The surface of the transcription antitermination protein NusB from Jeotgalicoccus that this nanobody covers is made of helices and neighbouring loops, with aromatic and polar side chains flanked by lysines. All structures here are predictions, and each mutation is judged by a computed score for the modelled interface, with nothing measured.

Target sequence: MKRHEQRQKAFQLLFQTDKDIVDLTNAKYYEVYQSEMFIKAIVDYYFANDESINGKISSSLTGYTIDRISKVERNILRIAISELEVHDSPVKVIIDEAVRLAKNYGDKDSHRFVNGVLKNFAVQNEG

Starting nanobody: EVQLVESGGGLVQAGGSLRLSCVASGIDLGDNFMAWYRQPPGNERDWVATIFVDNTDYADSVKGRFTVSRDNAKNTLYLQMNSLEPEDTATYYCWDYFDRIWGQGTLVTVSS

The two are predicted to dock like this:
């Protein structure tokens, strides 16, 4: 399974579990999550660090709470920030793939929003 | 060939209700990632609602009034639209994220 497809599956897993309490055992693609080390690493890191990651997303929103952006947008951001913090791929690749997901799944402006948030996050992380 | 066919559009008075259908052929929709979009006259397509498995999300403008659902036995995606407003006037499209295909659209006109 190519990395692009694995990122898509990770996003799809989080979309199904966009609540405070997560139960992946009944999610579509749970067996893929169990068998693909890259998906598992990203998803596990997010759930272990969900408060921190969601806090970082919220701090980038002017006048919004995280529950007011779409499920598509916030779950793309969650997966991308998790991958950035795991340090498994180049920053540019992570951002470009998140923008690709936002173009595929989001509304007409989602990709610009996702790009802006992740570029700000990546600058802070390099420092 | 893979096709999505929307139906159920029409002319309705403000405050009324419609149920749109999107029937798939050439694929099994199953629990695929699906959405409804709408295109108001002279405007770009706007996202309305998304469903994946049993998880849904809605644009703020339709939340509480519209409900997306599906019937896997009929290979059909639905959009129940209640408390319709003139601003809901648009051509409504279903979208399959996996196959990246649109339906032909069904026109909804809401009069005051």
């Amino acid at each position: 399974m190519k990395r692009h497809e694995q990122r898509q599956k990770a996003f799809q897993l989080l979309f199904q579990t966009d609540k405070d309490i997560v139960d992946l055992t009944n999610a579509k693609y749970y067996e893929v999550y169990q068998s693909e080390m890259f998906i598992k690493a990203i998803v596990d890191y997010y759930f272990a660090n969900d408060e921190s990651i969601n806090g970082k997303i919220s701090s980038s929103l002017t006048g919004y709470t995280i529950d007011r952006i779409s499920k598509v947008e916030r779950n793309i951001l969650r997966i991308a920030i998790s991958e950035l913090e795991v340090h498994d791929s180049p920053v540019k690749v992570i951002i470009d793939e998140a923008v690709r997901l936002a173009k595929n799944y989001g509304d007409k402006d989602s990709h610009r929003f996702v790009n802006g948030v992740l570029k700000n996050f990546a600058v802070q992380n390099e420092g | 060939e893979v096709q999505l066919v929307e139906s159920g559009g029409g002319l309705v008075q403000a405050g009324g209700s419609l149920r749109l259908s999107c029937v798939a052929s050439g694929i099994d929709l199953g629990d695929n990632f699906m959405a409804w979009y709408r295109q108001p006259p002279g405007n770009e397509r706007d996202w309305v609602a998304t469903i994946f498995v049993d998880n849904t999300d809605y644009a703020d403008s339709v939340k509480g009034r519209f409900t997306v659902s599906r019937d896997n036995a009929k290979n059909t995606l639905y959009l129940q639209m209640n408390s319709l407003e003139p601003e809901d006037t648009a051509t409504y499209y279903c979208w399959d994220y996996f196959d990246r295909i649109w339906g032909q659209g069904t026109l909804v006109t809401v009069s005051s």

Numbering runs sequentially along each chain, without an antibody scheme. Each round mutates the reference, the best nanobody so far, and is compared with it.

Round 1 tests F52Y in CDR2, where the binder's Phe52 lies against the target's Gln12, Phe15, Gln16 and Lys28. The variant is far inferior by the score, and no reliable binding pose emerges. The site may lack room or a partner for the added hydroxyl.

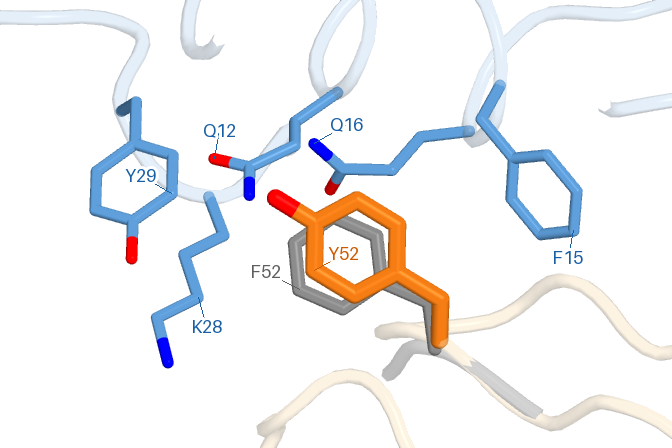
F52Y overlaid on the reference pose, with the old side chain gray, the new one orange, and target residues including Gln12, Phe15 and Gln16 blue. Only one of the repeated predictions is pictured each time, with dashes for its possible hydrogen bonds; the description keeps to bonds found in a majority of the models.

Round 2 makes V53L at the neighbouring valine, which touches the target's Lys28. By the score this is much inferior, and the model cannot place the binder with confidence. Valine's compact shape may suit this spot better than leucine's longer reach.

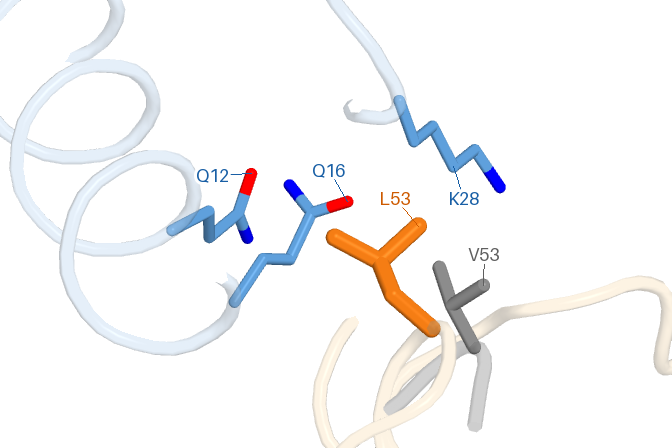
V53L overlaid on the reference pose, near target Gln12, Gln16 and Lys28.

In round 3, T56D replaces a CDR2 threonine whose backbone hydrogen-bonds to the target's Lys71. The result is superior by the score and becomes the reference. The backbone bond persists, binder Val53 gains contact with target Gln16, and framework Glu44 leaves target Lys108. No salt bridge to Asp56 appears, so the benefit may come from how the loop settles.

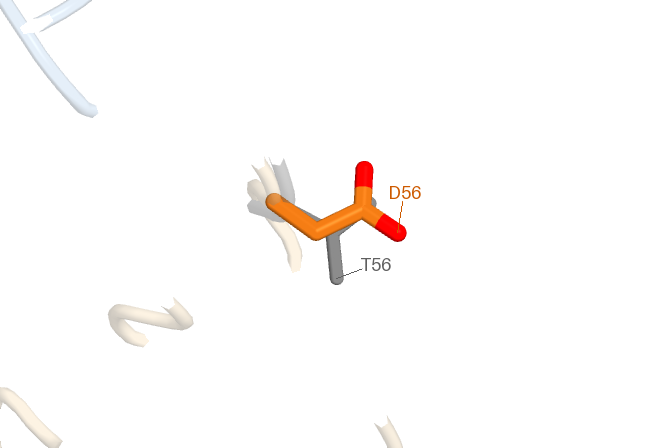
T56D, with no target residue close enough to be drawn.

Round 4 tries D57E. The CDR2 aspartate rests against the target's Ser70 and Lys71 and hydrogen-bonds to the Lys71 backbone. The variant proves far inferior, with no dependable pose. Since the charge is unchanged, the extra methylene is the likely difficulty.

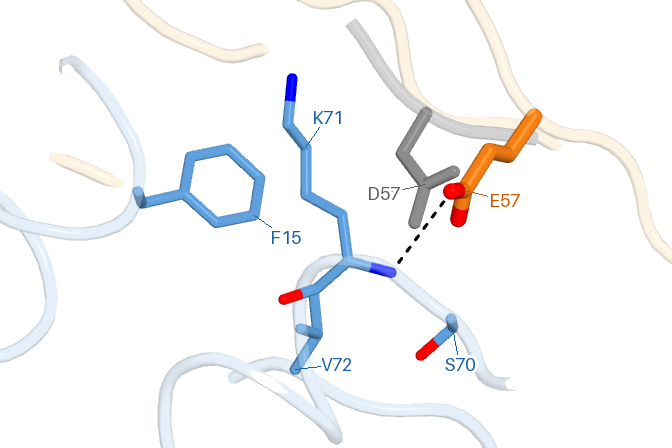
D57E beside target Phe15, Ser70, Lys71 and Val72.

Round 5 introduces F52W at the ring lying among the target's Gln12, Phe15, Gln16, Lys28 and now Tyr29. The score ranks it far below the reference, and the binder's placement is uncertain. The larger indole probably overfills the site, so aromatic character alone seems insufficient.

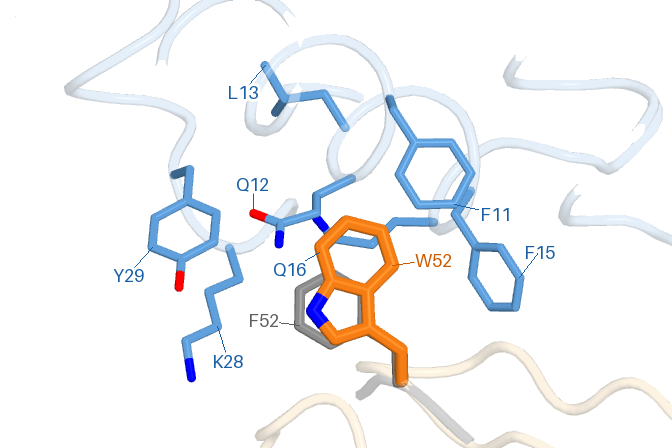
F52W overlaid on the reference pose, among target residues including Gln12, Phe15, Gln16 and Tyr29.

Round 6 turns to CDR3 with Y97G. The tyrosine leans on the target's Asn104 and Tyr105 and hydrogen-bonds to the Tyr105 backbone. The glycine variant is superior by the score and is carried forward. Gly97 only grazes Tyr105, but the binder's Trp95, Thr50 and Glu44 now meet target Asn104, Phe15 and Lys108 respectively, while binder Phe33 loses target Gln12. Removing the ring may let the wider face seat more closely.

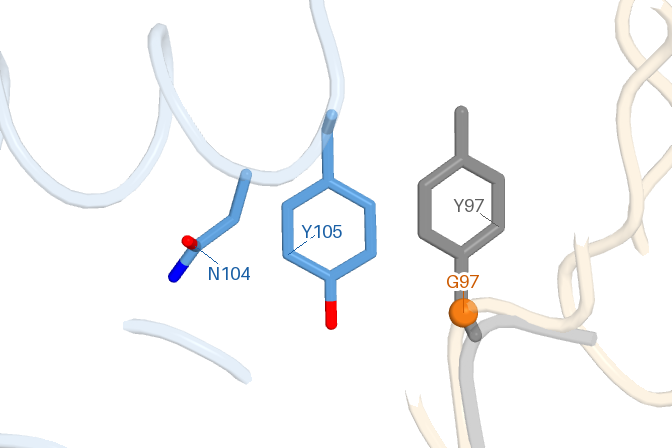
Y97G next to target Asn104 and Tyr105.

Round 7 combines N55S and F98T. Asn55 in CDR2 contacts the target's Phe15 and Gln16 and hydrogen-bonds to the Gln16 backbone, while Phe98 in CDR3 has no lasting target contact. Superior by the score, the pair joins the reference. Ser55 keeps the hydrogen bond and the Phe15 contact, Thr98 stays off the target, and binder Phe33 regains Gln12. The credit cannot be assigned to either mutation alone.

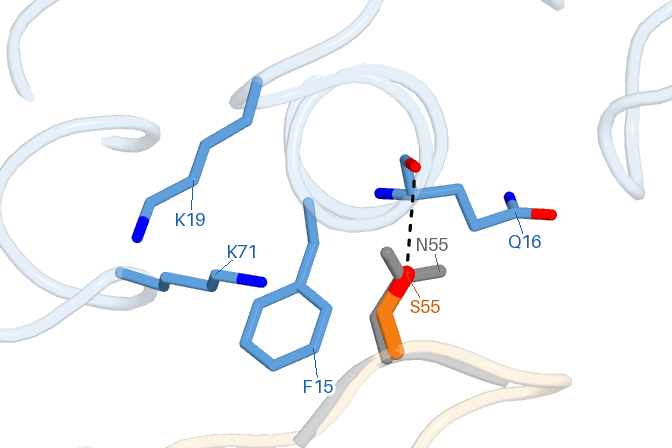
N55S near target Phe15, Gln16, Lys19 and Lys71.

Round 8 applies S55R to that serine, which touches target Phe15 and bonds to the Gln16 backbone. This variant is inferior. Arginine keeps both interactions and adds packing on Gln16, so the contacts do not explain the decline. A positive charge near the target's Lys71 may be unwelcome.

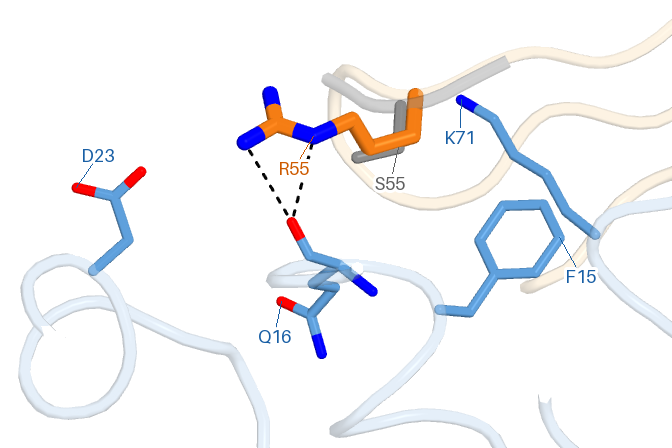
S55R with target Phe15, Gln16, Asp23 and Lys71.

In round 9, F52Q puts an amide in place of the ring that spans the target's Gln12, Phe15, Gln16, Lys28 and Tyr29. The outcome is far inferior by the score, without a trustworthy pose. A flexible polar chain presumably cannot supply the same flat, nonpolar surface.

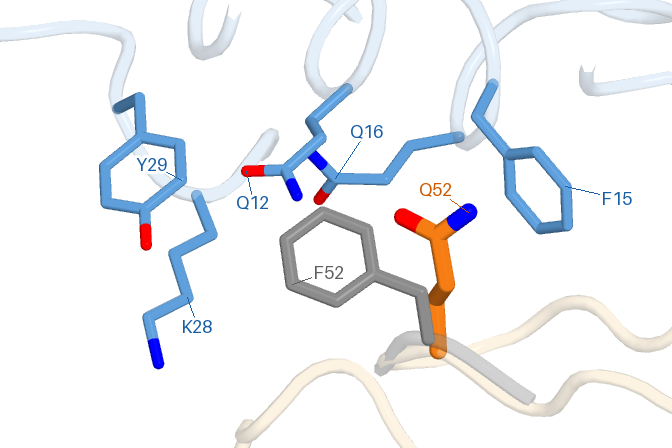
F52Q overlaid on the reference pose, among target Gln12, Phe15, Gln16, Lys28 and Tyr29.

Round 10 pairs D57R with R100S. Asp57 lies against target Lys71 and bonds to its backbone, whereas Arg100 in CDR3 just brushes target Asn104 and Tyr105. The double mutant is markedly inferior and finds no settled position. A long cation beside Lys71 is a plausible cause, although the two effects cannot be separated.

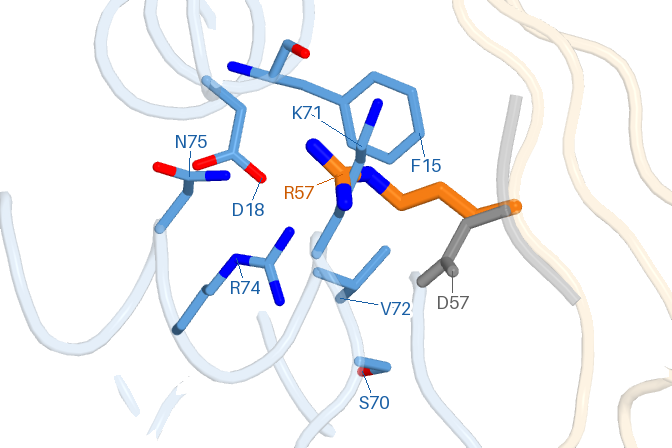
D57R overlaid on the reference pose, near target residues including Ser70, Lys71 and Arg74.

Round 11 tests S55F, again at the serine touching target Phe15 and bonded to the Gln16 backbone. The score is about level, and the reference stays. Phenylalanine loses the hydrogen bond but lies against both Phe15 and Gln16. Packing may compensate for the bond, and bulk alone seems no obstacle here.

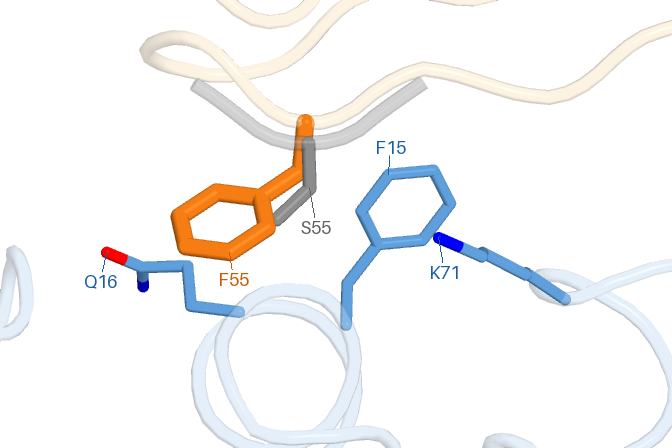
S55F beside target Phe15, Gln16 and Lys71.

Round 12 makes V53H, where valine now contacts the target's Gln16 and Lys28. By the score, histidine is inferior. It retains Gln16 but gives up Lys28, which again suggests that valine's shape fits best. The decline is smaller than with leucine earlier, so size is unlikely to be the whole explanation.

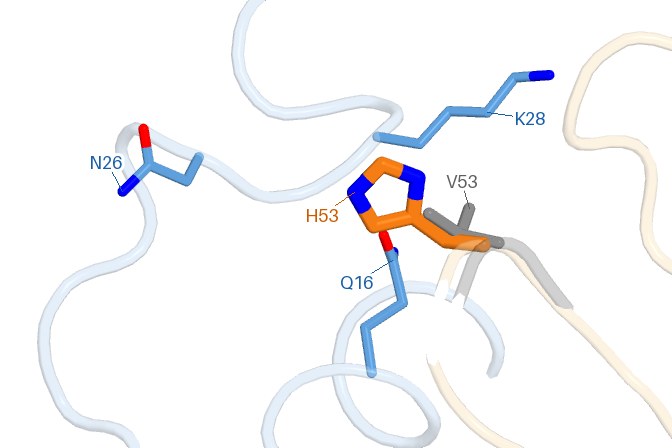
V53H near target Gln16, Asn26 and Lys28.

Round 13 brings D56L together with D57E, changing two aspartates that both hydrogen-bond to target Lys71, the first through its own backbone. The combination is far inferior. Leu56 hardly reaches Lys71, while Glu57 keeps its bond and touches Ser70 as well. Binder Gly97 gains a backbone bond to target Tyr105, and framework Trp47 loses target Ser70. Because D57E was already very costly alone, leucine's share is unclear.

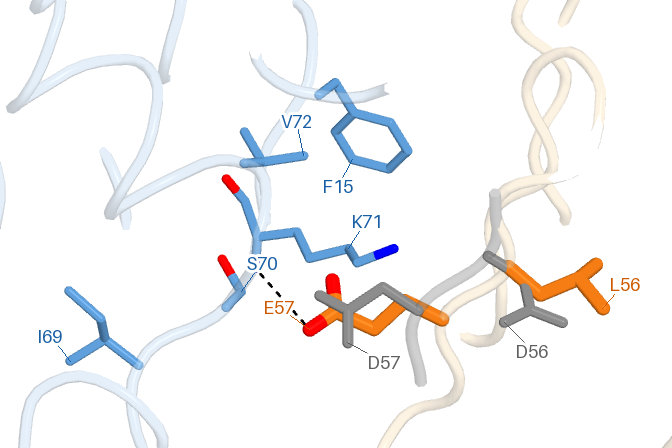
D56L and D57E with target residues including Ser70, Lys71 and Val72.

Round 14 examines F33Y in CDR1, where the ring nestles against the target's Phe11, Gln12, Phe15 and Tyr105. The score finds it greatly inferior. Tyrosine holds the other contacts but loses Phe15. Its hydroxyl probably shifts the ring within this largely aromatic site.

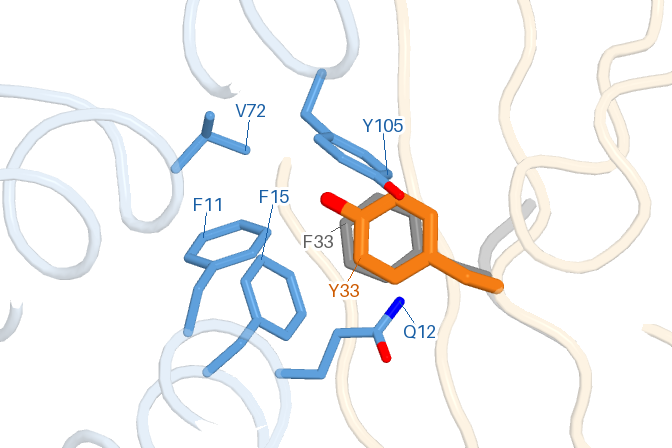
F33Y among target Phe11, Gln12, Phe15, Val72 and Tyr105.

In round 15, D56S alters the aspartate whose backbone bonds to target Lys71. The variant is neither clearly superior nor inferior, and Asp56 is retained. Serine only skims target Phe15 and Lys71, so neither the negative charge nor that bond appears essential.

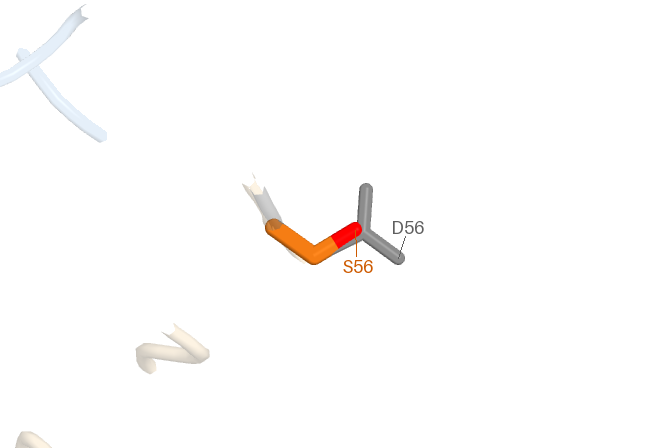
D56S, with no target residue near enough to be drawn.

Round 16 combines F33T and F52S. Both binder rings contact the target's Gln12 and Phe15, with Phe33 also reaching Phe11 and Tyr105, and Phe52 reaching Gln16, Lys28 and Tyr29. The result is far inferior by the score and has no convincing pose. Two small polar residues probably leave the nonpolar centre of the interface unfilled.

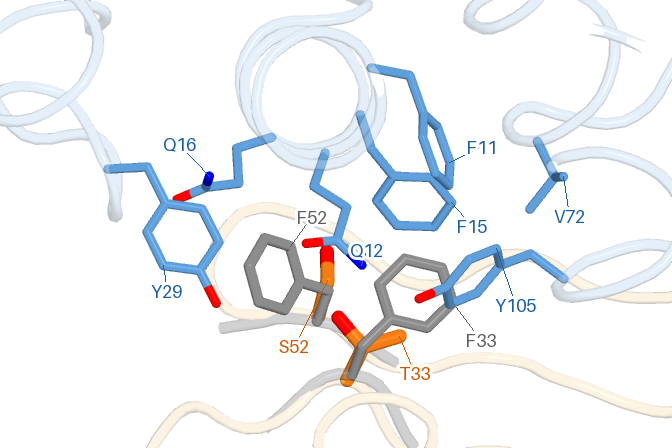
F33T and F52S overlaid on the reference pose, near target residues including Phe11, Gln12, Phe15 and Tyr105.

Round 17 joins S55A and R100D. Ser55 touches target Phe15 and bonds to the Gln16 backbone, and Arg100 lightly meets target Asn104 and Tyr105. This pair is inferior. Alanine keeps only the Phe15 contact, and Asp100 makes no persistent contact. The lost bond, the reversed charge or both could be responsible.

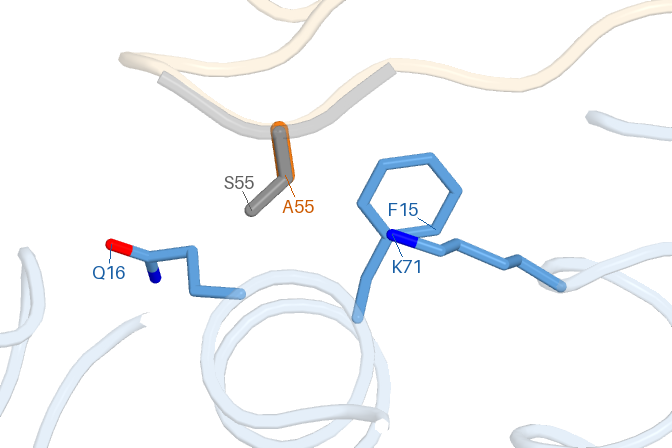
S55A beside target Phe15, Gln16 and Lys71.

The best design is the reference from round 7, carrying N55S, T56D, Y97G and F98T. It is far superior to the start by the score, and its interface is predicted with confidence.

Final nanobody: EVQLVESGGGLVQAGGSLRLSCVASGIDLGDNFMAWYRQPPGNERDWVATIFVDSDDYADSVKGRFTVSRDNAKNTLYLQMNSLEPEDTATYYCWDGTDRIWGQGTLVTVSS

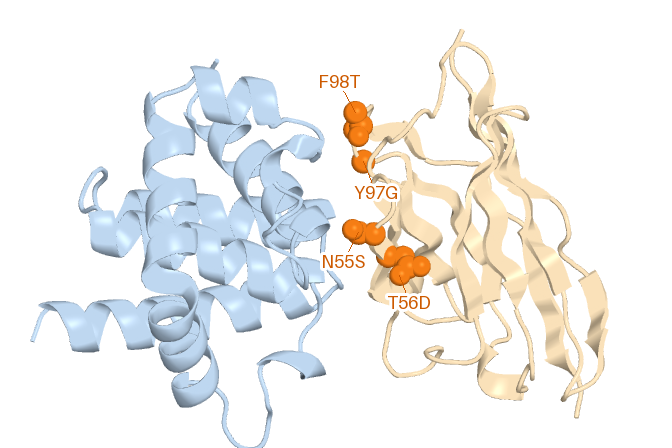
The final complex, with the target pale blue, the binder pale orange, and side chains that differ from the start as orange spheres.

For this target, the predictions favor phenylalanines at binder positions 33 and 52, both packed on the target's Phe15 and Gln12. They favor a compact valine at 53, against target Gln16 and Lys28, and a short aspartate at 57, bonded to the backbone of target Lys71. The framework also contributes in the model: binder Tyr37 and Trp47 hydrogen-bond to target Gly106 and Asp107, and binder Asp46 forms a salt bridge with target Lys108, despite lying near the like charge of Asp107.

Other binder positions allow more freedom. Serine and phenylalanine do about equally well at 55, as do aspartate and serine at 56, and glycine is preferred to tyrosine at 97. The predictions argue against adding a hydroxyl to either central ring, enlarging or removing the ring at 52, lengthening the side chain at 53 or 57, and placing arginine at 55.